User: A phenylalanine sits amid the helices of this site, on a Saliceae protein with a bifunctional inhibitor/plant lipid transfer protein/seed storage helical domain.

Target: MARIVGFLILAISAQAMAKFDVDPHQCQVIFDNFPYCMDFLIGSNDWPSSQCCQRVYDFNALAEHGMGPRAICECIEIIIRTIPMKLRADRISDLPVRCNTHLSFPISEYMDCSSIN

Starting nanobody: QVQLVESGGGSVQAGGSLRLSCVASGDTSNIYLMGWFRQAPGKEREGVAALLPKKGKTYYADSVKGRFTVSLDNAKNTVYLQMNSLKPEDTALYYCAALVIDPDASSEDFLNDYWGQGTQVTVSA

How should I read the comparisons?

Advisor: Every structure and binding outcome here comes from computation, not experiment. Each design modifies the running best, initially your nanobody. Numbering is sequential along each chain, without an antibody scheme.

User: The binder's Asn30, in CDR1, has no consistent target contact. Does asparagine 30 to serine bring stronger binding?

Advisor: No, predicted binding weakens. Serine finds no partner either. The binder's Tyr59 loses a hydrogen bond to the target, but local contacts don't explain why.

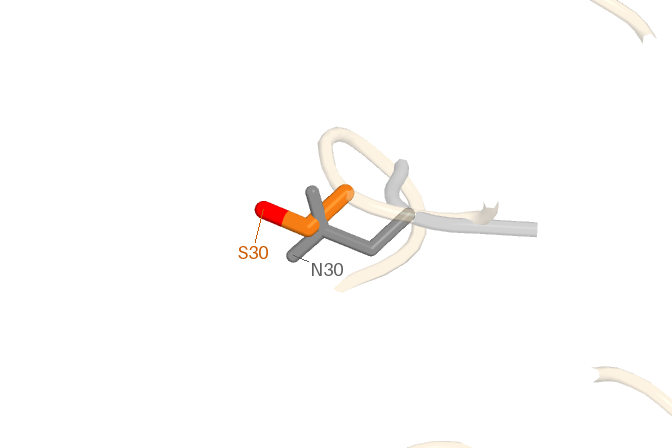
Asparagine 30 to serine, with the old side chain gray and the new orange; target residues, otherwise blue, are too distant to appear. Only one of the repeated predictions is pictured each time, with dashes for its possible hydrogen bonds; a bond that most other predictions lack is treated as absent in the text.

User: In CDR3, Phe110 rests against target Pro24 and Phe31. Should I worry about phenylalanine 110 to asparagine?

Advisor: Yes, binding is predicted to worsen. Asparagine keeps Pro24 but loses Phe31, and the binder shifts. A small amide probably cannot replace the contact between aromatic rings.

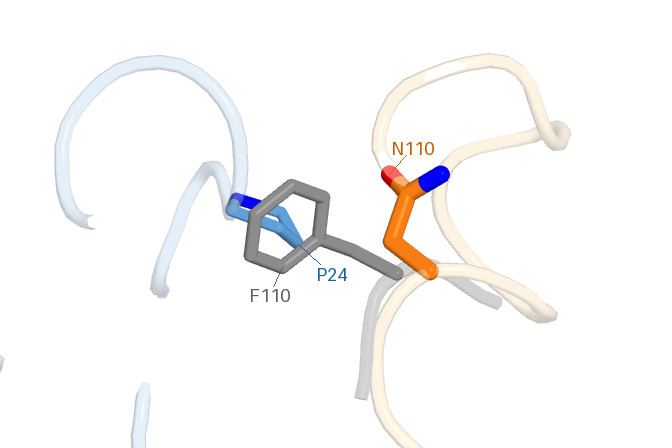
Phenylalanine 110 to asparagine beside target Pro24, with the old binder overlaid on the new pose.

User: Tyr59, in CDR2, hydrogen-bonds to the target's Pro35 backbone and touches its Met38 and Ile42. Would you anticipate weaker binding from tyrosine 59 to arginine?

Advisor: Yes, weaker binding is expected, and the binder cannot be placed reliably. A flexible, charged side chain may suit this nonpolar patch poorly.

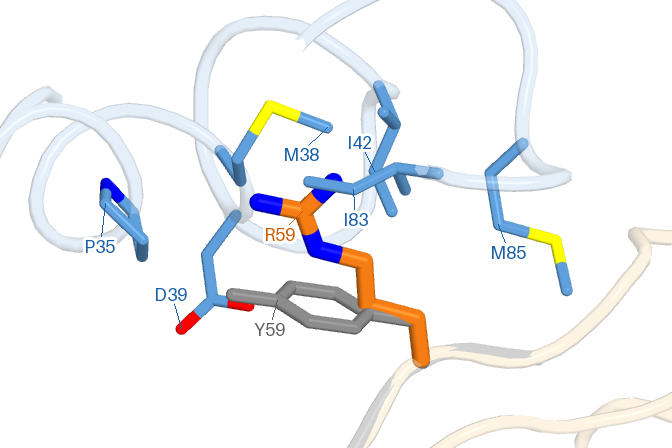
Tyrosine 59 to arginine, overlaid on the earlier pose near target Pro35, Met38 and Ile42.

User: Nearby, the binder's Lys57 forms a salt bridge with target Asp39. What affinity change is expected from lysine 57 to arginine plus tyrosine 59 to aspartate?

Advisor: A decrease, again without a dependable pose. Losing the ring and putting a negative charge near Asp39 could both hurt, but the two substitutions' effects cannot be separated.

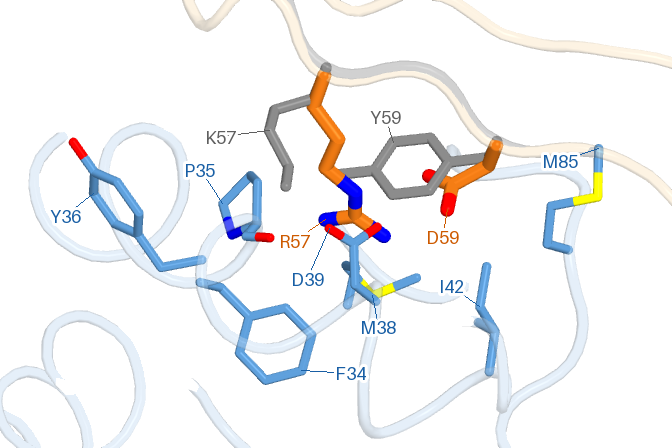
Lysine 57 to arginine and tyrosine 59 to aspartate, overlaid on the earlier pose near target Pro35, Met38 and Asp39.

User: Is lysine 57 to methionine, at that same salt-bridging position, an upgrade?

Advisor: Yes, a large predicted upgrade, and it becomes the running best. Methionine gives up the salt bridge and lies against target Pro35 and Tyr36, while the binder's Tyr59 gains target Ile83 and Met85. Covering those rings is probably worth more than a charge pair competing with water.

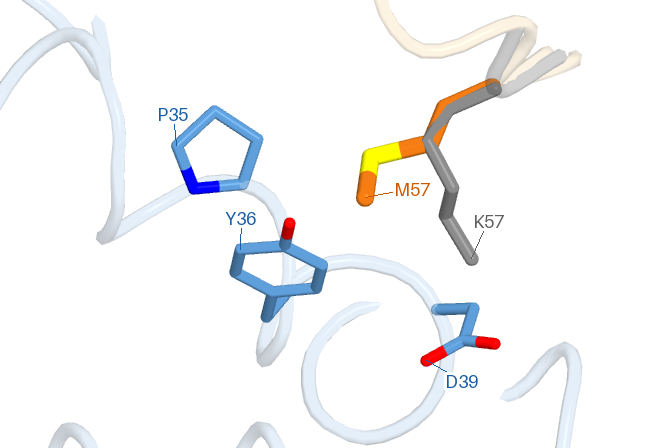
Lysine 57 to methionine, with target Pro35, Tyr36 and Asp39.

User: Lys55 in CDR2 leans on target Asp32. Does lysine 55 to asparagine strengthen binding?

Advisor: No, modelled binding weakens sharply. Asparagine only grazes Asp32, although the binder's Lys54 gains a salt bridge to it. The shorter side chain probably covers too little of this helix.

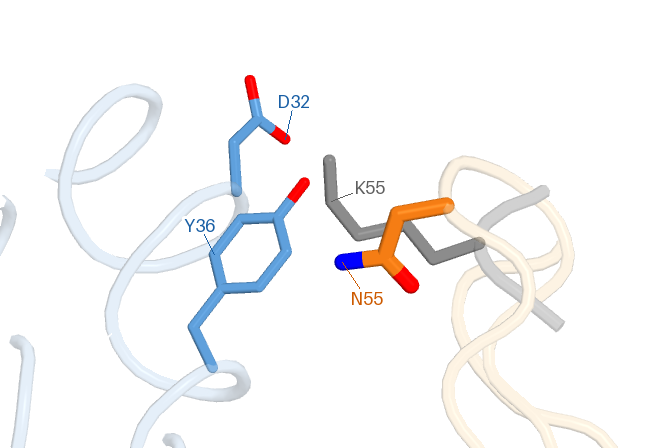
Lysine 55 to asparagine, with target Asp32 and Tyr36.

User: Asp113 in CDR3 touches target Leu10. I'm worried aspartate 113 to isoleucine might wreck binding. Should I be?

Advisor: Binding is predicted to worsen, yes. Isoleucine meets target Thr82 instead and the pose shifts, with the binder's Tyr32 losing Thr82 and its Tyr59 losing target Ile83. The new contact seems to come at the expense of others.

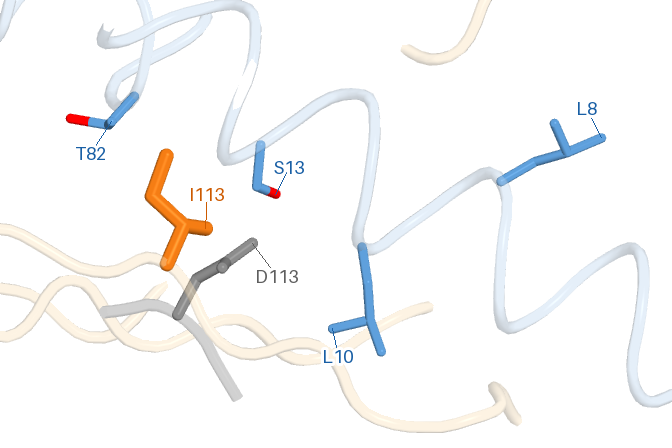
Aspartate 113 to isoleucine, with target Leu10 and Thr82.

User: Ala50 in CDR2 sits against target Pro84. Would alanine 50 to methionine bind less well?

Advisor: Yes, weaker binding is expected. Methionine reaches no additional partner, and the binder's Tyr32 loses target Thr82. The longer chain may disturb the surrounding fit.

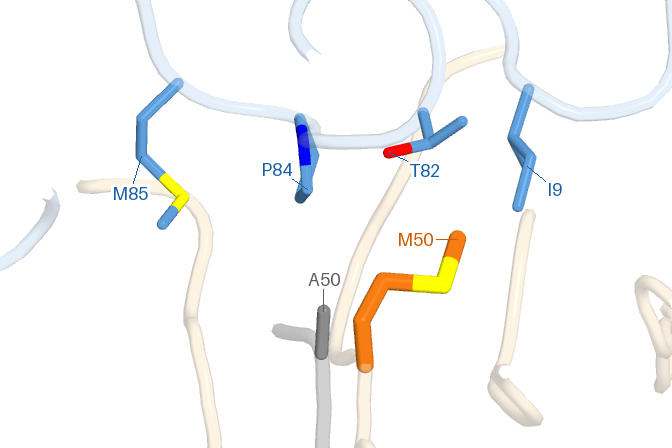
Alanine 50 to methionine, with target Thr82, Pro84 and Met85.

User: The binder's Lys55 contacts target Asp32, and its Met57 contacts target Pro35 and Tyr36. What is expected from lysine 55 to leucine with methionine 57 to phenylalanine?

Advisor: An increase in predicted affinity, so both join the running best. Leucine keeps Asp32 and adds Pro35, while phenylalanine retains methionine's partners. Together they plausibly form a broader nonpolar cover over the helix, though neither can be credited alone.

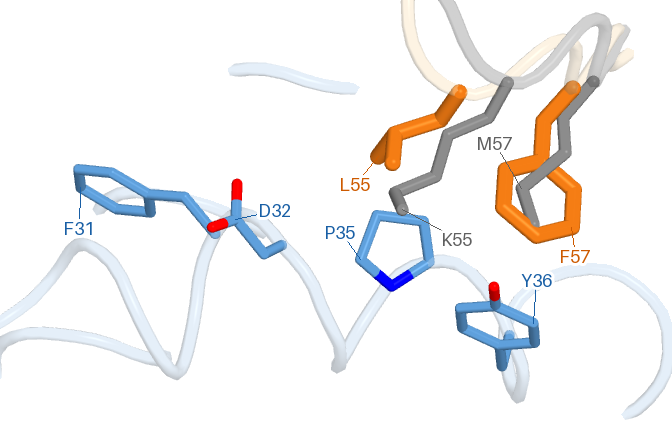
Lysine 55 to leucine and methionine 57 to phenylalanine, with target Asp32, Pro35 and Tyr36.

User: The binder's Asp113 now touches target Leu10 and Ala11. Is aspartate 113 to glutamate an upgrade?

Advisor: No, it's a sideways move in the predictions, and aspartate stays. Glutamate just brushes target Phe7. Keeping the charge may explain why it is tolerated where isoleucine is not.

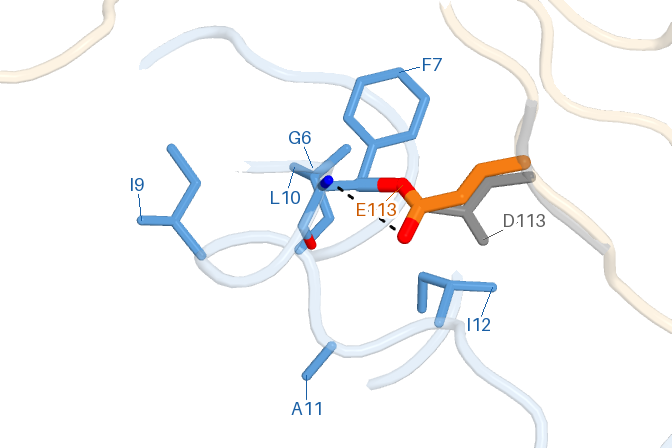
Aspartate 113 to glutamate, with target Phe7, Leu10 and Ala11.

User: The backbone of Pro103, in CDR3, hydrogen-bonds to target His25. Does proline 103 to phenylalanine bring stronger binding?

Advisor: Yes, computed binding strengthens, making this the running best. A backbone bond to His25 remains, and the ring settles against target Cys27, Gln28 and Phe31. That added packing apparently outweighs the hydrogen bonds lost by the binder's Ala105 and Ser107.

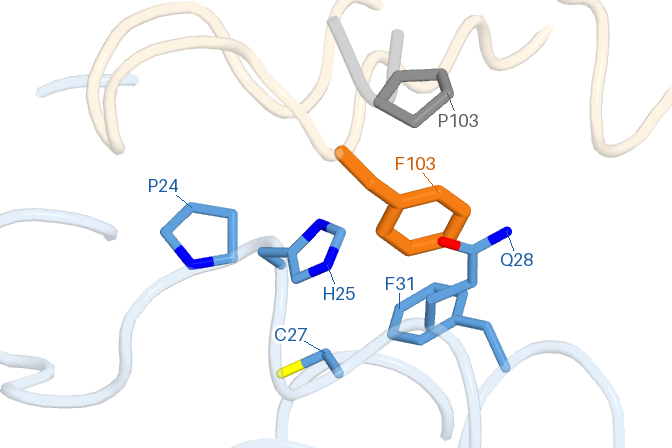
Proline 103 to phenylalanine, with target His25, Cys27, Gln28 and Phe31.

User: Near that ring, the binder's Ala105 hardly reaches target Pro24. Should I worry about phenylalanine 103 to tyrosine plus alanine 105 to isoleucine?

Advisor: No, the pair seems to leave predicted binding alone, and neither is kept. Tyrosine holds on to target His25, Gln28 and Phe31, while isoleucine still only skims Pro24. The two rings probably do similar work.

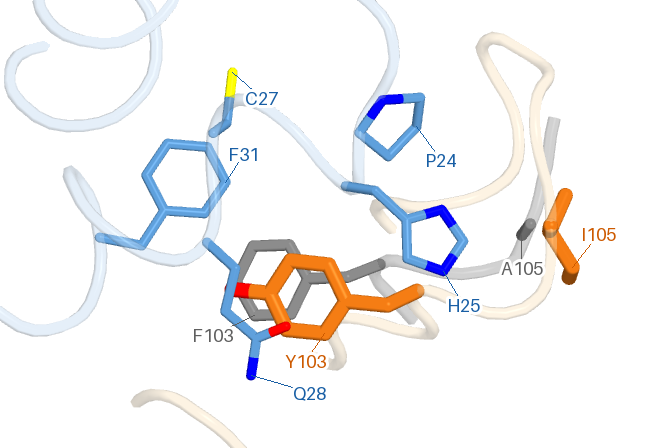
Phenylalanine 103 to tyrosine and alanine 105 to isoleucine, with target Pro24, His25 and Phe31.

User: With Phe103 in place, the binder's Asp113 touches target Leu10. Would aspartate 113 to glutamate bind less well now?

Advisor: No, comparable binding is expected, and aspartate again stays. Glutamate rests on target Phe7, apparently trading one contact for an equivalent one.

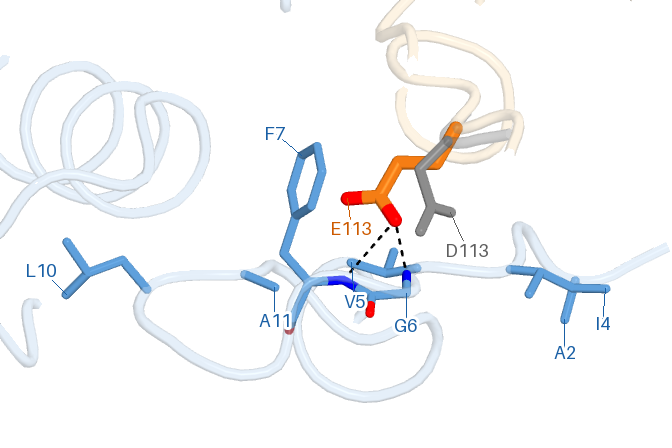
Aspartate 113 to glutamate, with target Phe7 and Leu10.

User: The binder's Ala50 touches target Pro84, and its Tyr59 bonds to the target's Pro35 backbone amid Met38, Ile42, Ile83 and Met85. What affinity change is expected from alanine 50 to tyrosine with tyrosine 59 to phenylalanine?

Advisor: None to speak of, so the running best stands. Tyr50 hydrogen-bonds to the Pro84 backbone and reaches Met85, while Phe59, lacking the hydroxyl, loses the Pro35 bond and also Ile42. Gains and losses may cancel.

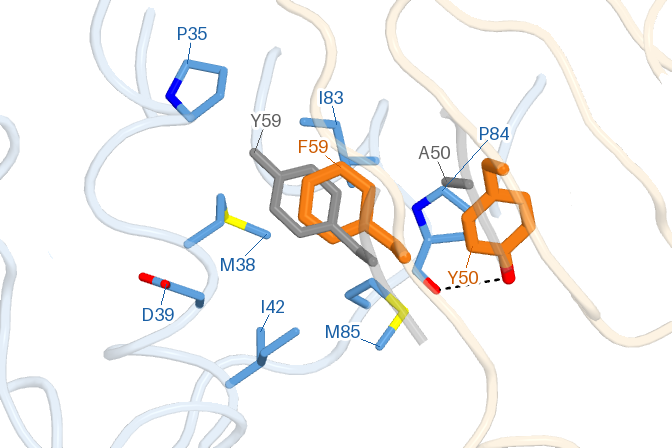
Alanine 50 to tyrosine and tyrosine 59 to phenylalanine, with target Pro35, Ile42, Pro84 and Met85.

User: Ile101 in CDR3 lies against target Phe31. Is isoleucine 101 to asparagine an upgrade?

Advisor: No, it's a large predicted downgrade, with no trustworthy pose to inspect. Phe31 likely needs a nonpolar partner here, since burying an amide costs its hydrogen bonds to water.

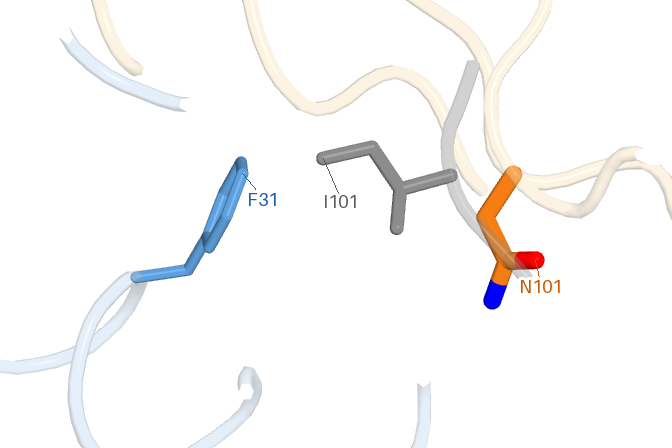
Isoleucine 101 to asparagine, overlaid on the earlier pose beside target Phe31.

User: Back at the binder's contact with target Pro84, does alanine 50 to lysine strengthen binding?

Advisor: No, predicted binding falls steeply. Lysine still touches Pro84, but the binder's Leu33 and Phe37 lose target Ile83 and Pro84 respectively, and its Tyr59 loses the bond to target Pro35. A long, charged chain probably disrupts this nonpolar cluster.

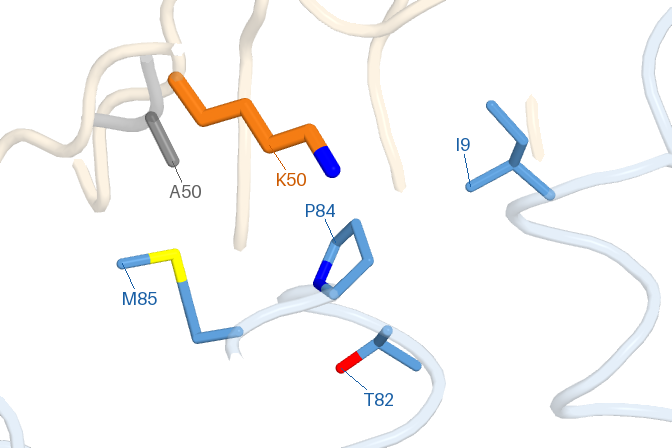
Alanine 50 to lysine, with target Ile9, Pro84 and Met85.

User: Which design comes out best overall?

Advisor: The one combining lysine 55 to leucine, lysine 57 to phenylalanine and proline 103 to phenylalanine. It is predicted to bind far better than the start, with a confidently modelled interface.

Its sequence: QVQLVESGGGSVQAGGSLRLSCVASGDTSNIYLMGWFRQAPGKEREGVAALLPKLGFTYYADSVKGRFTVSLDNAKNTVYLQMNSLKPEDTALYYCAALVIDFDASSEDFLNDYWGQGTQVTVSA

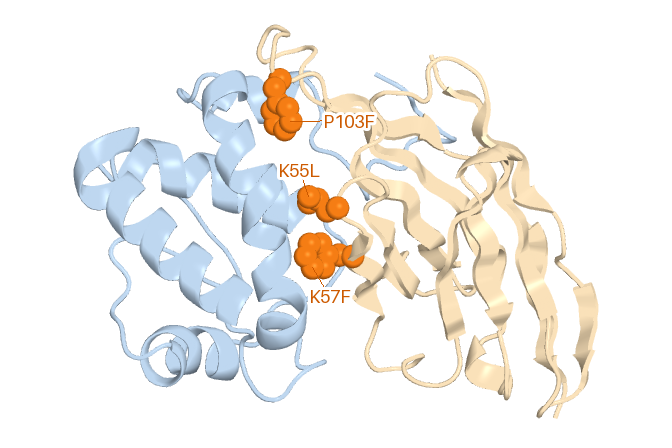
The final complex, with the target pale blue, the binder pale orange and its substituted side chains as orange spheres.

User: What does this target want from a binder?

Advisor: The predictions favor nonpolar coverage of its helices. Around target Phe31, that means an aliphatic side chain at binder position 101 and aromatic rings at 103 and 110. Over target Pro35 and Tyr36, they favor methionine over lysine at binder position 57, and better still, phenylalanine there paired with leucine at 55. Binder position 59 suits an aromatic ring spanning target Met38 and the Ile83 to Met85 loop. Alanine suffices at binder position 50, and either acidic residue serves at 113.

On the binder, the predictions argue against asparagine at 55, 101 or 110, charge at 59, lysine or methionine at 50, isoleucine at 113 and, for unclear reasons, serine at 30.